# A nanobody against the helical face of a Rhizobium Rap1a protein

A surface crowded with charged and polar side chains poses a chemical problem: water already serves those groups well, so a binder has to replace the hydrogen bonds it displaces while finding enough nonpolar surface to pack against. The site studied here, on a Rap1a immunity protein domain-containing protein from Rhizobium, was of this kind, with acids, bases and a few aromatic rings mixed along its helices.

Target sequence: MGPVMAILLLVGAVPVQAQQSDIWRMSNQQLLEALKGDAAPEITNPELRRQISYERGAAYVAGVADATDGKTWCIEGGVLIHELTDRVFSHLQTLAPEALPQNAAISVSAALSKSFPCKEK

Starting nanobody (VHH): QVQLVESGGGLVQAGGSLRLSCAASGFTFSNYAMGWYRQAPGKQRELVAAIYSDGVINYADFVEGRFTISRGNAKNTVYLQMNSLSVEDTAVYYCATYLYSGGSYPETYWGQGTQVTVSS

Backbone model:
């Protein structure tokens, strides 16, 4: 810490929170937090915060599901979004800590493939 | 009025078996996923197994084929058959479900838990 003018180096920075806004690039930890209701700290109303947080996670799951539908996972008939997010949420909760920084889309695809495998028959 | 009541815990020697039950009421049981979680002293609660409305199942890796989750929709009950128990399985076991009360996002509902103690 020498002569810390650069103490500044600590101060000004923190508020920048910039790294928390990289929504398109989601880790397993971030998706887990979103689906739990913990990912919208800017919303002060607790109930609205949980709703917005979940909707962000659900939209991410839906995007991966849509892109991979019929390729890595298959379903006959309709499926509600919560049926997808429940599987993803459970899967994320089984991950080892070392996997939490990794990309969430891989985990979403794995969870859906396990629950809704494409048939070979 | 959601209620989840676990039973079937107890003391068992290593290598033994237990069957847990969770009676559910206050919601349309057959429409929702059910799960078993466990919490050992000083540890965070962790998912053991989930069973979805269509019968698809997810197990945590540490289960290693030793436990079986099932559901009896006619009895509004979810079960966890636990075989080949070891000391590491000692924990309070909780039944859980995710419901969409309020219409927009899931909330987790928990039972009171049942103690499983595995002695060597």
């Amino acid at each position: 810490m020498g002569p810390v003018m650069a103490i500044l180096l600590l101060v000004g920075a923190v508020p920048v929170q910039a790294q928390q806004s990289d929504i398109w690039r989601m880790s397993n930890q971030q998706l887990l937090e979103a689906l739990k209701g913990d990912a919208a700290p800017e919303i002060t109303n607790p109930e609205l915060r949980r709703q917005i947080s979940y909707e962000r996670g659900a939209a991410y799951v839906a995007g991966v599901a849509d892109a991979t539908d019929g390729k890595t996972w298959c379903i006959e008939g309709g499926v509600l979004i919560h049926e997808l997010t429940d599987r993803v949420f459970s899967h994320l909760q089984t991950l080892a800590p070392e996997a939490l920084p990794q990309n969430a889309a891989i985990s979403v695809s794995a969870a859906l493939s396990k629950s809704f495998p494409c048939k070979e028959k | 009025q959601v209620q989840l009541v676990e039973s079937g815990g107890g003391l068992v020697q290593a290598g033994g078996s237990l069957r847990l039950s969770c009676a559910a009421s206050g919601f349309t049981f057959s429409n929702y996923a059910m799960g078993w979680y466990r919490q050992a002293p000083g540890k965070q609660r962790e998912l053991v197994a989930a069973i979805y409305s269509d019968g698809v199942i997810n197990y945590a890796d540490f289960v290693e084929g030793r436990f079986t989750i099932s559901r009896g929709n006619a009895k509004n009950t979810v079960y966890l058959q636990m075989n080949s128990l070891s000391v590491e399985d000692t924990a309070v076991y909780y039944c859980a479900t995710y419901l969409y009360s309020g219409g927009s996002y899931p909330e987790t509902y928990w039972g009171q838990g049942t103690q499983v103690t595995v002695s060597s």

All structures and effects came from computation, and none was measured experimentally. Residues were numbered sequentially along each chain, without an antibody numbering scheme. Each design was compared with the template, meaning the best design up to that point.

## CDR1 and the CDR3 loop

The first design changed binder Asn31 to Arg in CDR1, where the asparagine had no consistent contact with the target. It underperformed in silico and was set aside. The complex could not be modelled with confidence, and the old contacts offered no explanation.

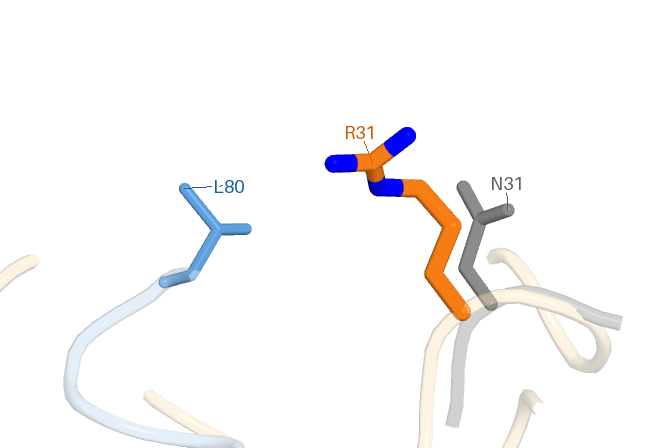
Binder Asn31 to Arg near target Leu80, with the old side chain in gray, the new one in orange and the target in blue. These views use one predicted model apiece and draw its polar contacts as dashes; some don't hold up in repeat predictions, and the text doesn't count them.

In CDR3, binder Tyr105 to Gly removed a side chain that lay against target Glu47, Arg50, Gln51 and Tyr54 and hydrogen-bonded to Arg50. The mutation was computed to be unfavorable, so the tyrosine stayed. No reliable binding geometry emerged. Glycine probably gave up the ring's broad packing surface, and it may also have loosened the loop.

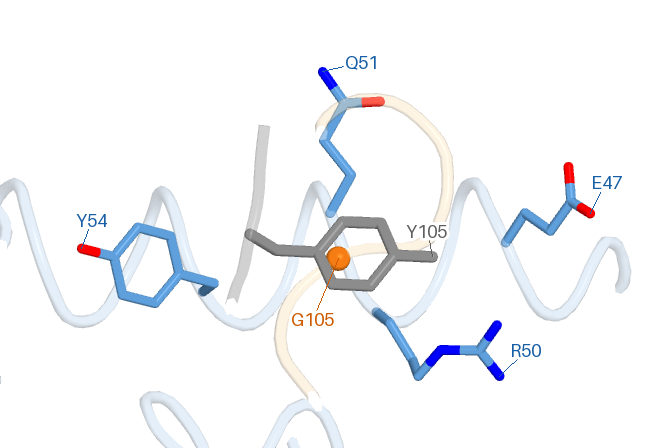
Binder Tyr105 to Gly, with target Glu47, Arg50, Gln51 and Tyr54.

Binder Tyr100 to Arg replaced a ring that rested on target Tyr54 and His82 and hydrogen-bonded to Asp86. The change was predicted to be harmless, though no improvement, and was not kept. The arginine only grazed target Tyr54. Elsewhere, binder Tyr52 gained packing against target Ser90, and binder Tyr98 gained a hydrogen bond to the backbone of target Leu35, which may have offset the loss.

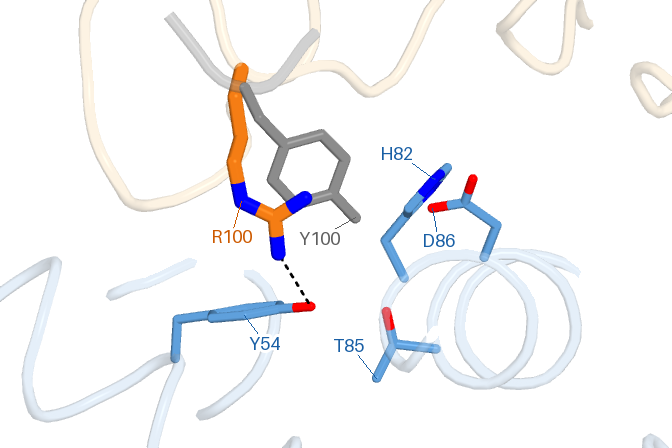
Binder Tyr100 to Arg, with target Tyr54, His82, Thr85 and Asp86.

Binder Tyr105 to Val put a short, branched side chain where the ring had spanned target Glu47, Arg50, Gln51 and Tyr54. This design underperformed the template in silico and was dropped. Its placement on the target was uncertain. Since neither glycine nor valine could stand in, the position seemed to need tyrosine's reach, its flat face or its hydroxyl.

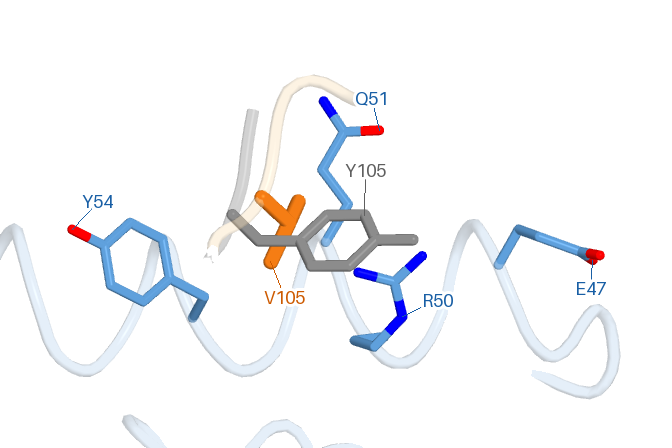
Binder Tyr105 to Val, beside target Glu47, Arg50, Gln51 and Tyr54.

## CDR3 along the helix carrying target Phe89

Binder Tyr98 to Arg altered a residue that packed against target Phe89 and hydrogen-bonded to Gln93. The mutation was computed to be strongly favorable, and this design became the template. Arg98 kept the Phe89 packing, formed a salt bridge with target Asp86 and hydrogen-bonded to the backbone of target Leu35, while binder Tyr105 lost its hydrogen bond to target Arg50. Arginine probably suited the spot because its long stem could lie against a ring while its charged tip reached oxygen acceptors.

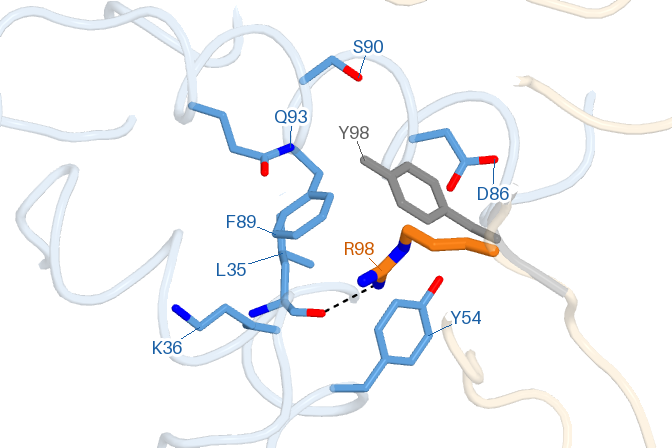
Binder Tyr98 to Arg, among target residues including Leu35, Asp86, Phe89 and Gln93.

On this template, binder Tyr100 to Arg removed packing against target Tyr54, His82 and Asp86, along with the hydrogen bond to Asp86. Here it was predicted to be harmful and was rejected. The arginine again only brushed Tyr54, but no compensating contacts appeared. With binder Arg98 already nearby, more positive charge may also have been unwelcome.

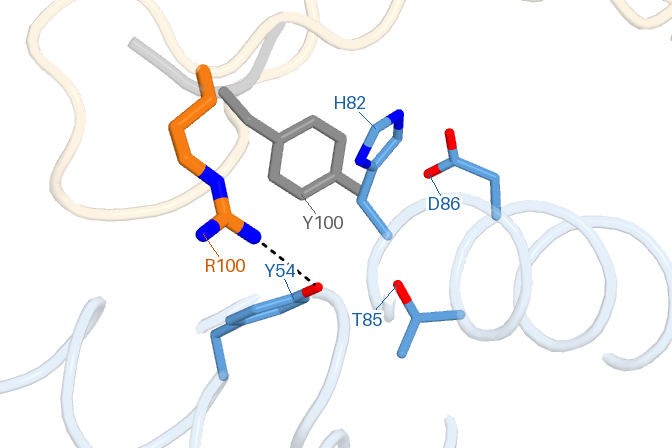
Binder Tyr100 to Arg, facing target Tyr54, His82, Thr85 and Asp86.

Binder Arg98 to Thr shortened and neutralized the side chain that reached target Asp86, Phe89 and the Leu35 backbone. The design underperformed by a wide margin in silico, and Arg98 was retained. No dependable model of the complex was obtained. Threonine was presumably too short to span those partners, which fitted a preference for a long hydrogen-bond donor.

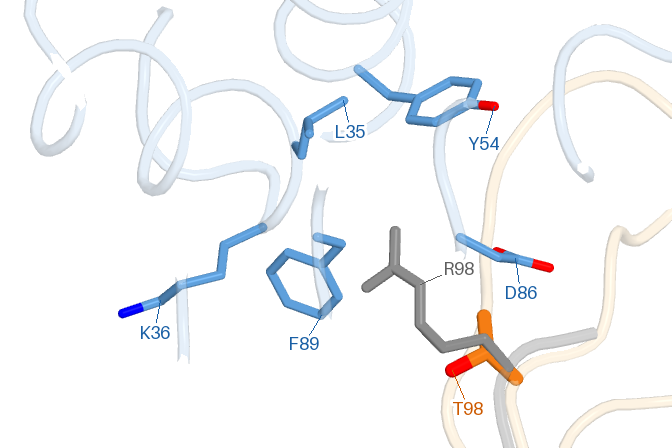
Binder Arg98 to Thr, with target Leu35, Lys36, Tyr54, Asp86 and Phe89.

## CDR2 around target Arg87

Binder Tyr52 to Arg exchanged a ring that lay over target Asp86 and Arg87 and hydrogen-bonded to Ser90. The mutation was predicted to be very harmful and was discarded. The variant could not be placed reliably. A likely reason was that it sacrificed flat packing while bringing a positive charge next to target Arg87.

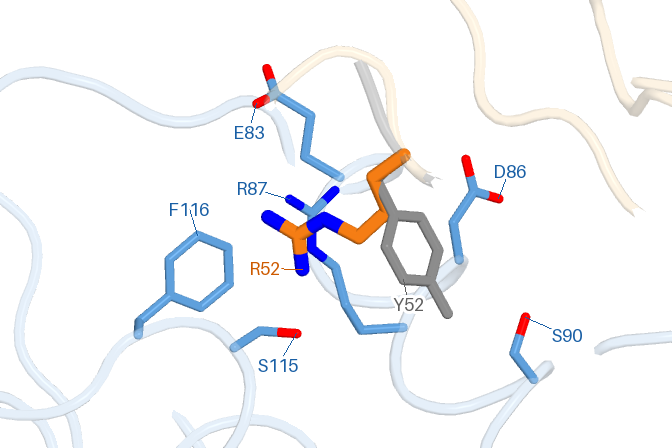
Binder Tyr52 to Arg, laid onto the template's pose, near target Glu83, Asp86, Arg87 and Ser90.

Binder Asp54 to Trp put a large aromatic group in place of the salt-bridge partner of target Arg87. This was computed to be highly unfavorable, leaving the template unchanged. The modelling settled on no trustworthy arrangement. Loss of the charge pair, crowding by the indole, or both could have been responsible.

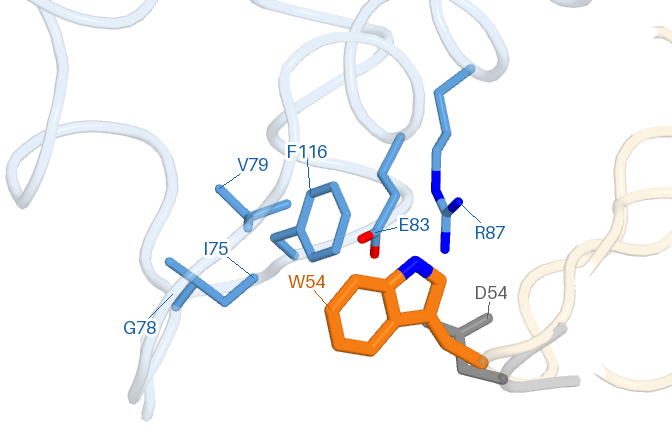
Binder Asp54 to Trp, laid onto the template's pose, near target Val79, Glu83, Arg87 and Phe116.

Binder Tyr52 to Phe kept the ring over target Asp86 and Arg87 but deleted the hydroxyl that bonded to Ser90. The design outperformed the template in silico and replaced it. Phe52 packed against Asp86, Arg87 and Ser90. Binder Asn58 gained a hydrogen bond to target Ser90, and the backbone of binder Ile57 gained one to target Lys114. Taken with the arginine variant, this suggested that the ring was what mattered, and that removing the hydroxyl let a neighbor satisfy Ser90.

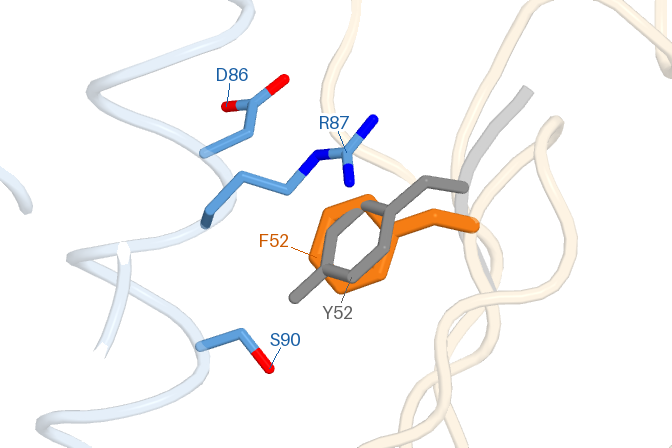
Binder Tyr52 to Phe, with target Asp86, Arg87 and Ser90.

## The middle of CDR3 and the edge of CDR2

With Phe52 and Arg98 in place, binder Tyr100 to Lys substituted a flexible amine for the ring that touched target Tyr54, His82 and Asp86. The mutation was computed to be unfavorable and was not adopted. Lysine found no lasting partner, although binder Ser104 gained a hydrogen bond to target Gln51. A nearby acid was apparently not enough to make a positive charge worth the lost ring.

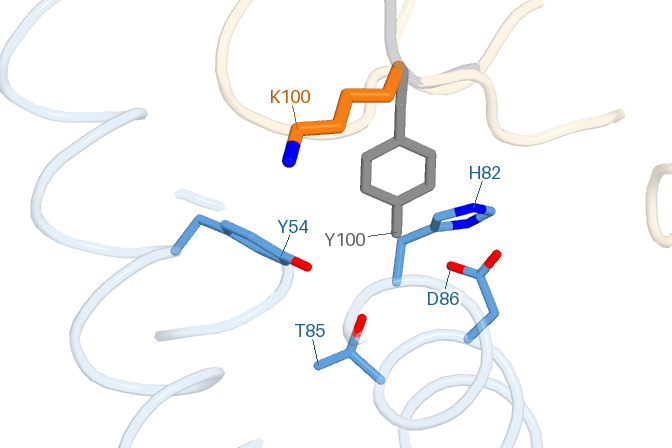
Binder Tyr100 to Lys, with target Tyr54, His82, Thr85 and Asp86.

Binder Ser101 to Arg enlarged a CDR3 residue that had no persistent target contact. It was predicted to be harmless but brought no gain, so serine remained. The arginine did not engage the target either, probably because this position faced solvent.

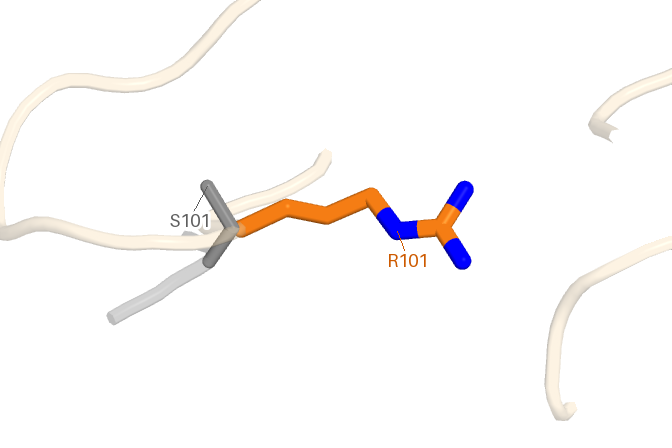
Binder Ser101 to Arg, with no target residue close enough to be drawn.

In CDR2, binder Val56 to Thr placed a hydroxyl on a side chain that packed against target Ser115. The design performed about like the template in silico and was not carried forward. Thr56 hydrogen-bonded to target Arg87 instead, and binder Tyr32 gained packing on target His82, but the backbone bond from binder Ile57 to target Lys114 disappeared. The gains and losses seemed to cancel.

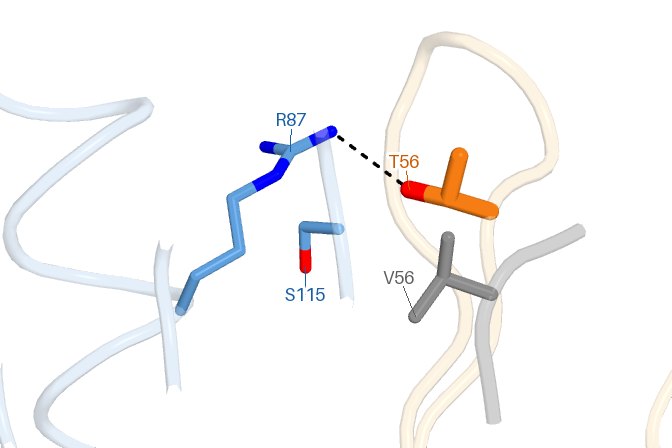
Binder Val56 to Thr, with target Arg87 and Ser115.

Binder Ile57 to Thr introduced a smaller, polar side chain at a residue whose backbone hydrogen-bonded to target Lys114. The mutation was predicted to be helpful and entered the template. Thr57 itself scarcely reached Lys114. Binder Tyr32 gained packing on target His82, and the backbone of binder Pro106 bonded to target Arg50. Meanwhile, binder Arg98 lost its salt bridge to target Asp86, and binder Tyr105 lost its packing on target Tyr54. These scattered changes did not clearly explain the improvement.

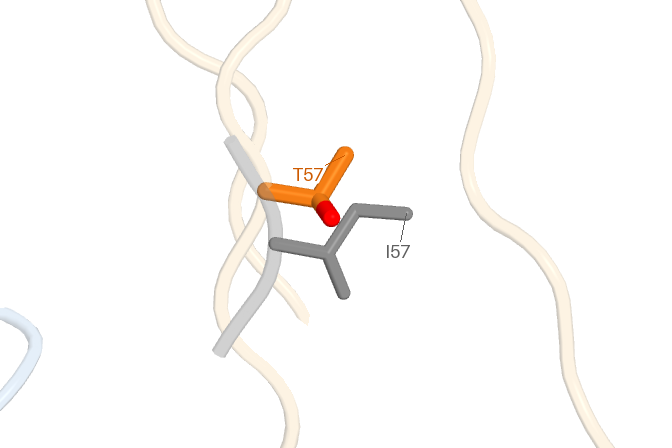
Binder Ile57 to Thr, with no target residue near enough to be shown.

On the Thr57 template, binder Tyr100 to Arg again replaced the ring that packed against target Tyr54, His82 and Asp86 and hydrogen-bonded to Asp86. The design underperformed in silico, and tyrosine was kept. Arginine made only glancing contact with Tyr54. Binder Tyr32 lost its packing on target His82, and the hydrogen bonds from binder Ser104 to target Glu55 and from binder Pro106 to target Arg50 vanished. The ring may therefore have helped to position its neighbors in this template.

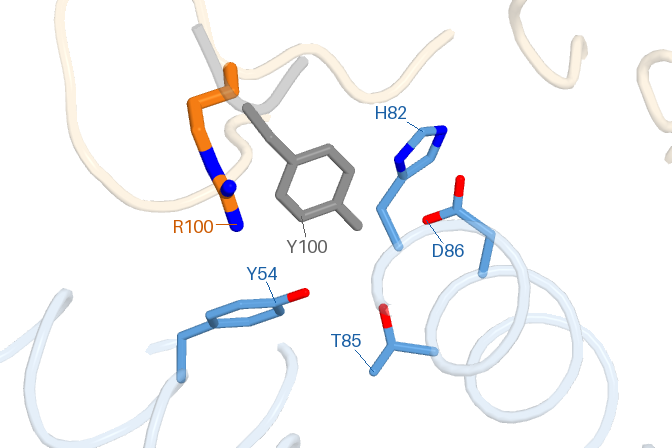
Binder Tyr100 to Arg, alongside target Tyr54, His82, Thr85 and Asp86.

## The interface as a whole

The best design combined binder Tyr98 to Arg, Tyr52 to Phe and Ile57 to Thr. It far outperformed the starting nanobody in silico, and its interface was predicted with confidence.

Final sequence: QVQLVESGGGLVQAGGSLRLSCAASGFTFSNYAMGWYRQAPGKQRELVAAIFSDGVTNYADFVEGRFTISRGNAKNTVYLQMNSLSVEDTAVYYCATRLYSGGSYPETYWGQGTQVTVSS

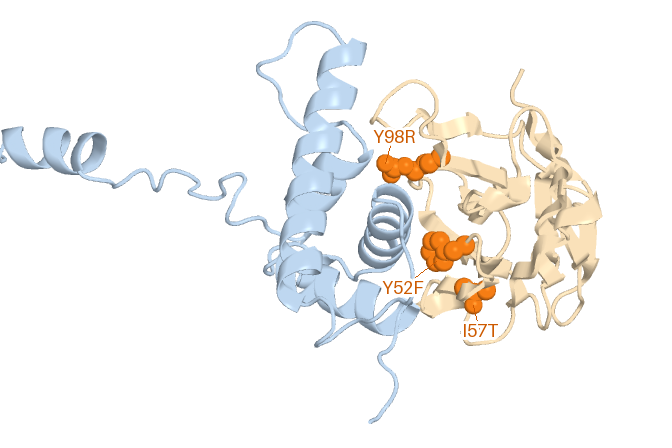
The whole final complex, with the target in pale blue, the binder in pale orange and the side chains that differ from the start as orange spheres.

The predictions favored a binder centered on the target helix running from His82 to Gln93. Binder position 98 did best with arginine, which reached target Phe89 and the Leu35 backbone, although its salt bridge to Asp86 did not persist. Binder position 52 preferred an aromatic ring without a hydroxyl, position 54 an aspartate facing target Arg87, and positions 100 and 105 tyrosine. Threonine was favored over isoleucine at binder position 57, while position 56 accepted valine or threonine.

Other modelled contacts were never tested by mutation. Binder framework residues Tyr37 and Leu47 met target Gln93, binder Asn58 bonded to target Ser90 and Lys114, and binder Glu107 paired with target Arg50.

The predictions argued against shortening binder residue 98 or 105, replacing Asp54 with a bulky ring, or placing arginine at 31 or 52. Once Arg98 was present, they also disfavored a positive side chain at 100. Added charge was favored only where the side chain could both pack and reach a polar partner.